# Replacements in a nanobody designed against PqqD

The target is coenzyme PQQ synthesis protein D (PqqD) from Clostridium collagenovorans.

Target sequence: MIQDVIWETKGLIKKIEVINMEIKLNKNIVYRYESKLFGGKTFIFNINDQKILLSDILAFDILRLIENEARSVEEIICTMNEKYKRDISDKIRVFISKMCSNQILIQN

Starting nanobody, numbered sequentially along its chain: QVQLQESGGGLVQSGGSLRLSCAASRNISRLYGTGWYRQAPGNQRELVASIYSSDYIEYVDSVKGRFTISRDIAENTVYLQMNSLNPEDTAVYYCKGKSVIRGRKYEYWGKGTQVTVSS

Folding the sequences together gives this model.
């Protein structure tokens, strides 16, 4: 499970080290935000398996943040919490786990 | 450890402009946030502007439209362009950086640069 990759190591120190893992956008991934459909959706197309995922504006912000440079999960969380002015750490972790499971994001 | 060094302060007439620079000893792309704070005599240090790796930028209301924060990752430098200065902008300006390493948040401060705006 992708959640197991993030939480595979045990104990607090190991969870911190997994959180510090750098995540990057996989090759052959295309994404765009479409504001006019369904109140705004992020379309994520994986050319490798020809599957499409739908997500929200947070997905767009995260993908854009890391498209040119791998970043740690902790940096992504801190940056997005500042942008959204609230603690959305758990939502970000679930998103990253799902994207890793679908081969959209990979460990650097 | 990140060391920050401000420059570009000085004396300027009201209505004038200054550009502050903050050089970092390490790659600023590893700081999730950077910014400028100022402290006038008798006051607490206050936020002036912040820029985050997410491209989120924040300004205090009193400087909106007059100040512009930016950064140059290749030069490892954060800038504050200050236009239409007035005497109320007189303060020591400090550069701040934020990082997160192994679950711990760190803040780094420069030593400050004096900006004085004469009437």
């Amino acid at each position: 499970m992708i959640q197991d990759v993030i939480w595979e190591t045990k104990g607090l120190i190991k969870k911190i080290e997994v959180i510090n893992m750098e995540i990057k956008l996989n090759k052959n991934i295309v994404y765009r935000y479409e504001s006019k459909l369904f109140g705004g959706k992020t379309f994520i197309f994986n050319i490798n398996d020809q599957k499409i995922l739908l997500s929200d504006i947070l997905a767009f912000d995260i993908l854009r943040l890391i498209e040119n440079e791998a970043r740690s999960v902790e940096e992504i969380i801190c940056t997005m919490n500042e942008k959204y002015k609230r603690d959305i750490s758990d939502k970000i972790r679930v998103f990253i786990s799902k994207m890793c499971s679908n081969q959209i994001l990979i460990q650097n | 450890q990140v060391q920050l060094q401000e420059s570009g302060g000085g004396l300027v007439q009201s209505g004038g402009s200054l550009r502050l620079s903050c050089a970092a000893s390490r790659n600023i792309s590893r700081l999730y946030g950077t910014g400028w704070y100022r402290q006038a005599p008798g006051n607490q240090r206050e936020l002036v502007a912040s820029i985050y790796s997410s491209d989120y930028i924040e300004y205090v209301d009193s400087v909106k439209g007059r100040f512009t924060i930016s950064r140059d990752i290749a030069e490892n430098t954060v800038y504050l362009q200050m236009n239409s200065l007035n005497p109320e902008d007189t303060a020591v300006y400090y550069c701040k950086g934020k990082s997160v390493i192994r679950g711990r948040k760190y803040e780094y401060w420069g030593k400050g640069t004096q900006v004085t705006v004469s009437s």

All structures and binding effects described here are computed, not measured, and may be mistaken.

## Y52H

Replacing Y52 in the nanobody's CDR2 with histidine is predicted to be about neutral. Both rings pack against the target's E82 and hydrogen-bond to it, which may explain the tolerance. Nearby, the binder's Y32 gains packing on E82, while its S54 and Y56 lose packing on the target's T79 and E82, respectively. The starting design remains the incumbent.

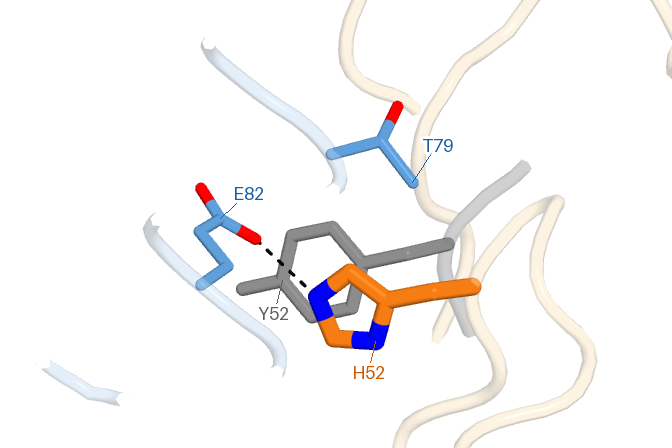
Y52H beside target T79 and E82, with the old side chain in gray, the new one in orange and target residues in blue. In every panel, a dashed line is a polar contact in that particular model; the text counts only contacts that most of the models share.

## Y56D and E58D

Together, the CDR2 replacements Y56D and E58D are predicted to strengthen binding. Y56 lies against the target's E82, K83 and K85 and hydrogen-bonds to K85, whereas D56 packs only on K83 and forms a salt bridge with it. D58 keeps the salt bridge that E58 makes to K85, and the binder's S54 loses its packing on T79.

Giving each lysine a carboxylate partner plausibly outweighs the lost contacts, although this comparison cannot divide the credit between the replacements. The variant becomes the incumbent.

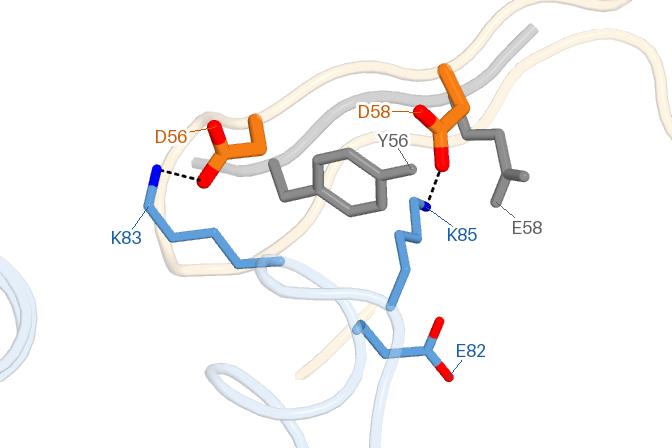
Y56D and E58D with target E82, K83 and K85.

## Y52D and G103Q

Computed binding falls sharply with Y52D in CDR2 and G103Q in CDR3, and no reliable pose emerges. In the incumbent, Y52 contacts the target's E82 and the backbone of G103 hydrogen-bonds to the target's E74. Aspartate could repel E82, while glutamine could strain a loop that relies on glycine's flexibility. Either may be responsible, and neither is kept.

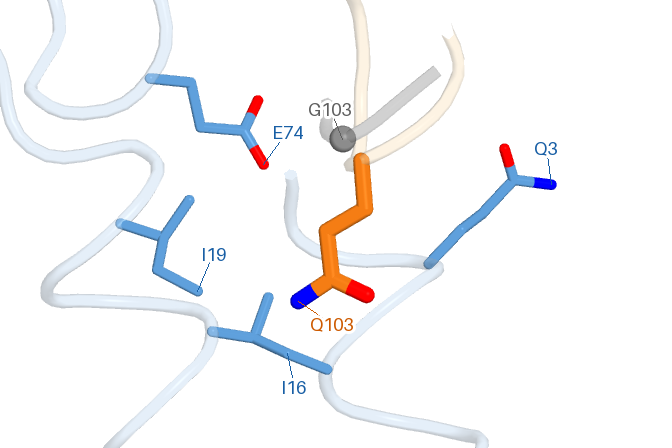
G103Q with target Q3, I16, I19 and E74.

## D56Y

D56Y, which restores the original tyrosine, scores below the incumbent and leaves the binding pose uncertain. The replacement removes the charge that pairs with the target's K83. Because D58 is still present, the result suggests that D56 contributes in its own right, and the aspartate stays.

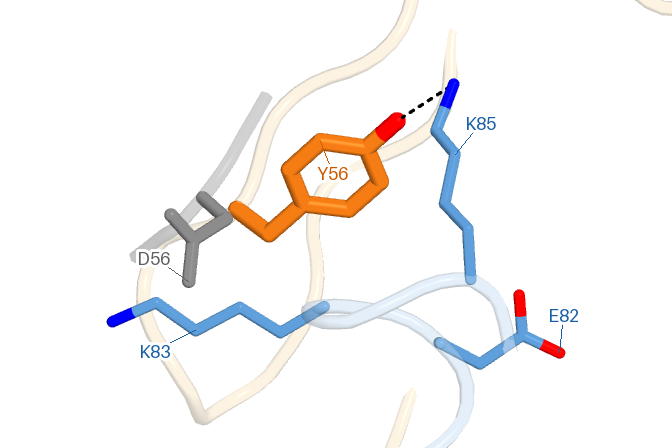
D56Y with target E82, K83 and K85.

## N27D

N27D in CDR1 is predicted to be strongly deleterious, with no dependable placement of the nanobody. N27 only grazes the target's E69, so lost contact hardly explains the size of the effect. Repulsion between the new carboxylate and E69 is a possible cause. The incumbent keeps N27.

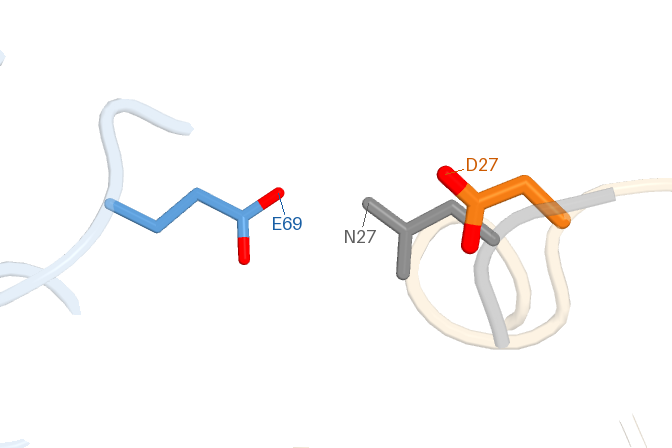
N27D beside target E69.

## S29R and Y32L

The CDR1 pair S29R and Y32L is predicted to impair binding severely. In the incumbent, S29 hydrogen-bonds to the target's E69 and, through a backbone contact, to R71, while Y32 packs on the target's C78. Arginine may crowd the serine's site, and leucine lacks the broad face of the ring. The variant has no trustworthy pose in which to check either idea, and it is discarded.

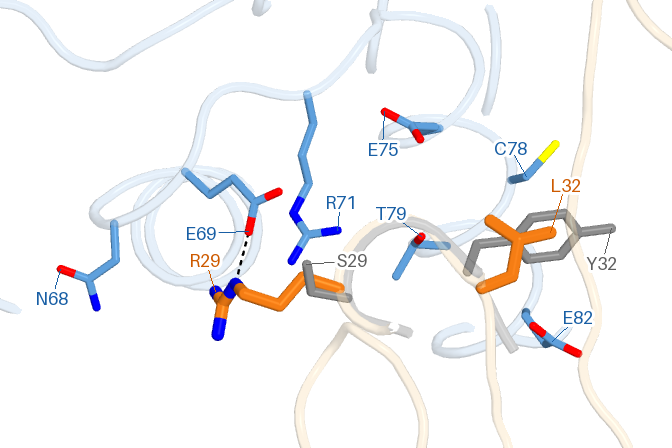
S29R and Y32L with target N68, E69, R71, E75, C78, T79 and E82.

## Y32R and R104K

A variant carrying Y32R in CDR1 and R104K in CDR3 scores far below the incumbent and cannot be positioned with confidence. R104 has no persistent contact with the target, so suspicion falls mainly on the loss of Y32's packing against the target's C78, though the two effects are not separated. Both replacements are dropped.

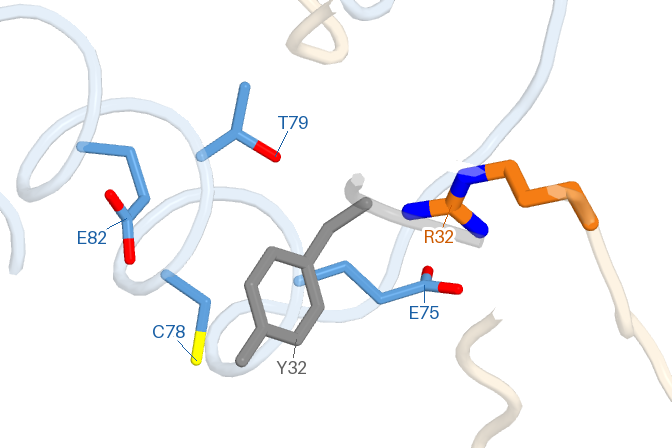
Y32R, overlaid on the earlier design's pose, with target E75, C78, T79 and E82.

## Y32P and S53I

Combining Y32P in CDR1 with S53I in CDR2 is predicted to weaken binding greatly, and the pose is unresolved. Proline removes the ring that rests on the target's C78 and restricts the backbone. Isoleucine substitutes a bulky hydrocarbon for the serine that hydrogen-bonds to the target's T79. Either change could disturb the fit against the helix, and the incumbent stands.

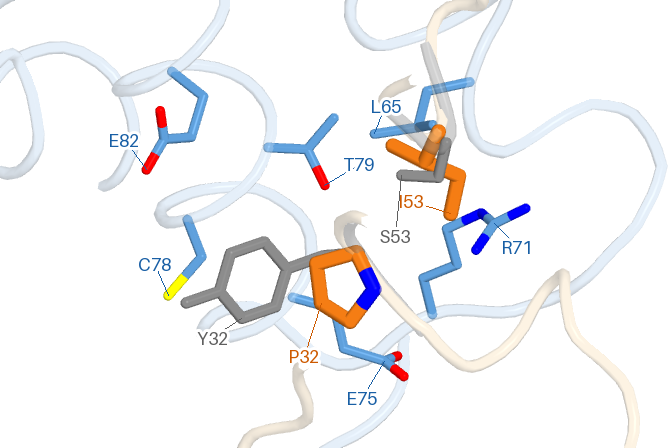
Y32P and S53I, overlaid on the earlier design's pose, with target L65, R71, E75, C78, T79 and E82.

## R30G

With R30G in CDR1, computed binding goes down steeply and no convincing pose remains. The incumbent's R30 forms salt bridges with the target's E22, E69 and E75, linking loop residues and a helix through one side chain. Glycine can make none of these bridges and may also loosen CDR1, so the arginine is retained.

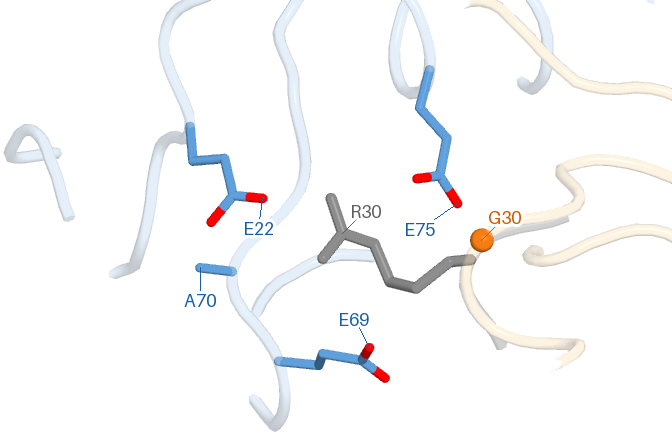
R30G with target E22, E69, A70 and E75.

## R30L

R30L is also predicted to be highly deleterious, again without a reliable pose. Leucine supplies some of the bulk that glycine lacks, but no charge to pair with the target's E22, E69 and E75. The two variants together suggest that this acidic cluster needs arginine's charge and reach. R30 stays.

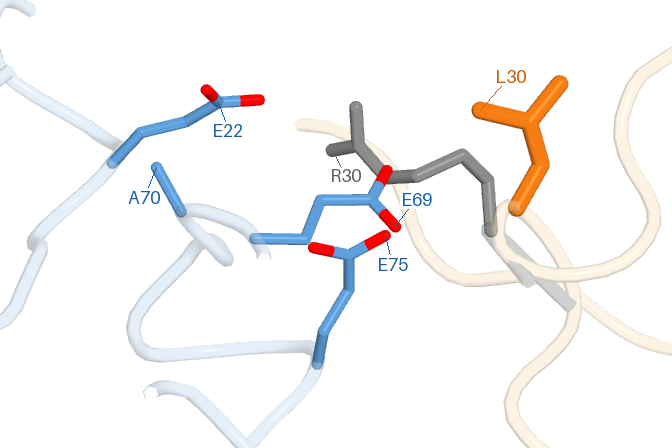
R30L, overlaid on the earlier design's pose, with target E22, E69, A70 and E75.

## R104M

R104M in CDR3 leaves computed binding essentially unchanged, and the incumbent is retained. Neither arginine nor methionine maintains contact with the target. This tolerance makes Y32R the likelier cause of the drop seen when it accompanies R104K.

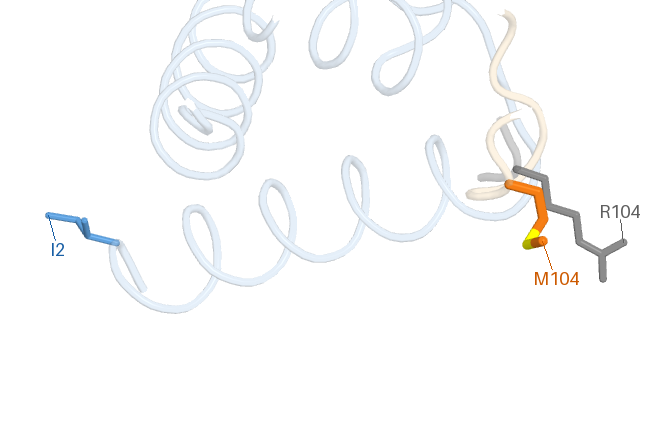
R104M with target I2.

## Y32L

On its own, Y32L scores far below the incumbent, and its pose is uncertain. Leucine is hydrophobic but shorter and branched, and it probably cannot cover the target's C78 as the flat tyrosine ring does. This replacement is enough to account for the drop with S29R and Y32L, leaving the effect of S29R unknown. Y32 is kept.

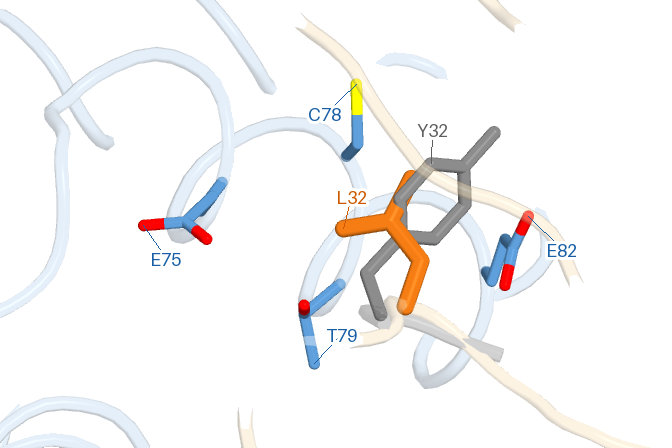
Y32L with target E75, C78, T79 and E82.

## S53Y and R102K

S53Y in CDR2 with R102K in CDR3 is predicted to impair binding greatly, and no credible pose is obtained. In the incumbent, S53 hydrogen-bonds to the target's T79, and R102 has a backbone hydrogen bond to the target's E74. Lysine preserves both charge and backbone, so crowding by the tyrosine seems the likelier problem, although it is not isolated. Neither is carried forward.

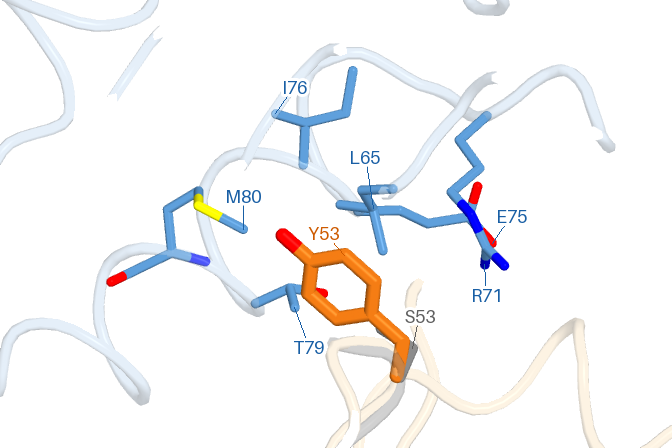
S53Y, overlaid on the earlier design's pose, with target L65, R71, E75, I76, T79 and M80.

## Y32Q and G103T

Computed binding drops heavily when Y32Q in CDR1 accompanies G103T in CDR3, and the nanobody's placement is unclear. Glutamine offers no aromatic surface for the target's C78, and branched threonine may distort the backbone that hydrogen-bonds to the target's E74. Their shares of the loss are unknown, and the incumbent is unchanged.

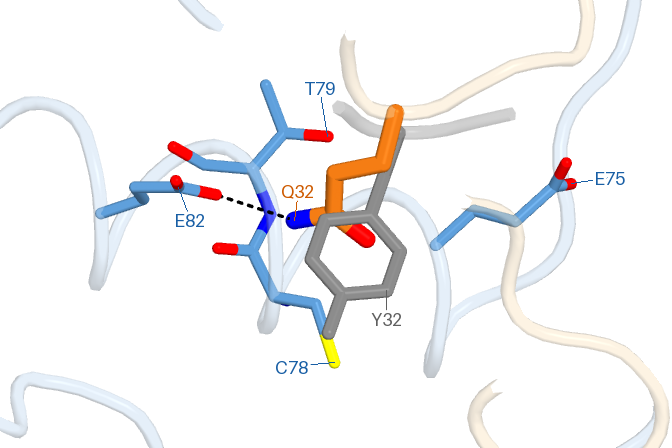
Y32Q with target E75, C78, T79 and E82.

## S53A

S53A in CDR2 is predicted to strengthen binding greatly. The serine's hydrogen bond to the target's T79 disappears, and alanine makes only light contact with the target's L65, R71 and T79. These contacts do not readily explain so large a gain.

One possibility is that the site is tight and partly nonpolar, so that a hydroxyl costs more to bury than its hydrogen bond repays. Limited room would also fit the poor predictions for the pairs containing S53I and S53Y. This variant becomes the incumbent.

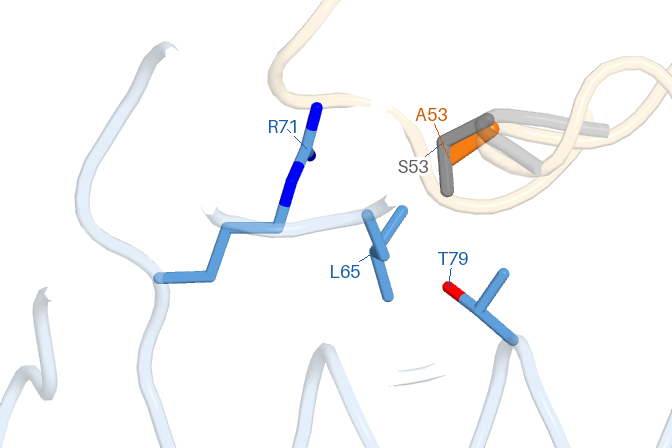
S53A with target L65, R71 and T79.

## Y52T

Y52T in CDR2 is predicted to improve binding. With A53 in place, Y52 packs on the target's E82 without hydrogen-bonding to it, and threonine preserves that packing. The contacts therefore give no clear reason for the gain. A compact, uncharged residue may simply fit more easily, whereas histidine, tested before the other changes, keeps a ring and is about neutral. T52 enters the incumbent.

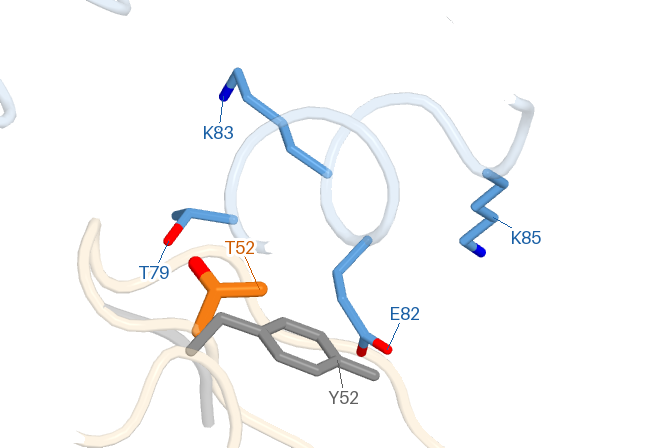
Y52T with target T79, E82, K83 and K85.

## Y32L again

Applied to the current incumbent, Y32L is predicted to weaken binding sharply. Y32 now packs across the target's C78, T79 and E82, whereas leucine packs only on E75. The binder also loses the packing of T52 on E82 and the salt bridge from D58 to K85. The ring thus appears to help seat CDR2 as well as cover the helix, and it is retained.

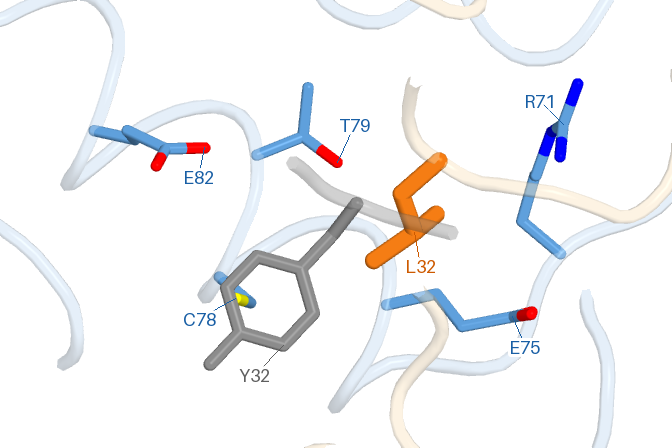
Y32L with target R71, E75, C78, T79 and E82.

## The final design and what the target favors

The best design carries Y52T, S53A, Y56D and E58D, all in CDR2. It scores far above the starting nanobody, and its interface is modelled with confidence.

Final sequence: QVQLQESGGGLVQSGGSLRLSCAASRNISRLYGTGWYRQAPGNQRELVASITASDDIDYVDSVKGRFTISRDIAENTVYLQMNSLNPEDTAVYYCKGKSVIRGRKYEYWGKGTQVTVSS

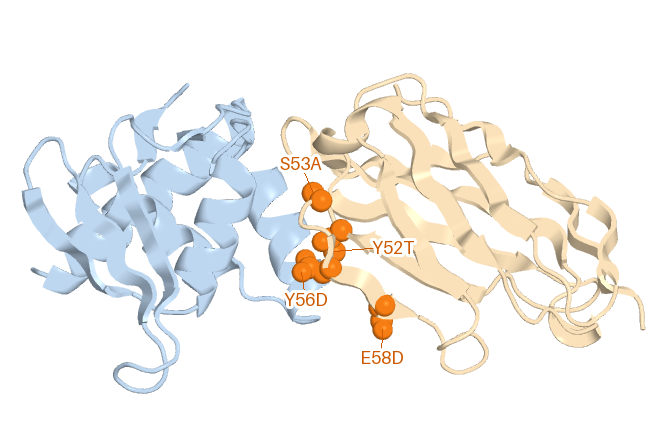
The final complex, with the target in pale blue, the nanobody in pale orange and side chains that differ from the start as orange spheres.

The predictions favor a binder that matches the target's charges locally. Arginine at binder position 30 engages the acidic cluster of E22, E69 and E75, while aspartates at 56 and 58 pair with K83 and K85. Between these anchors, the helix bearing C78, T79 and E82 is best covered by tyrosine at 32, with small, uncharged neighbors: threonine at 52 and alanine at 53.

Other modelled contacts are not tested individually. The binder's S29 hydrogen-bonds to E69 and R71, K98 forms a salt bridge with E82, V100 packs on E74, E75 and C78, and R102 packs on N20. Position 104, without steady target contact, tolerates methionine.

The predictions argue against removing R30 or the Y32 ring, returning to tyrosine at 56, and placing an acid at 27 near E69. Bulky residues at 53, aspartate at 52 and replacements of G103 also appear unfavorable, although that evidence comes only from paired replacements.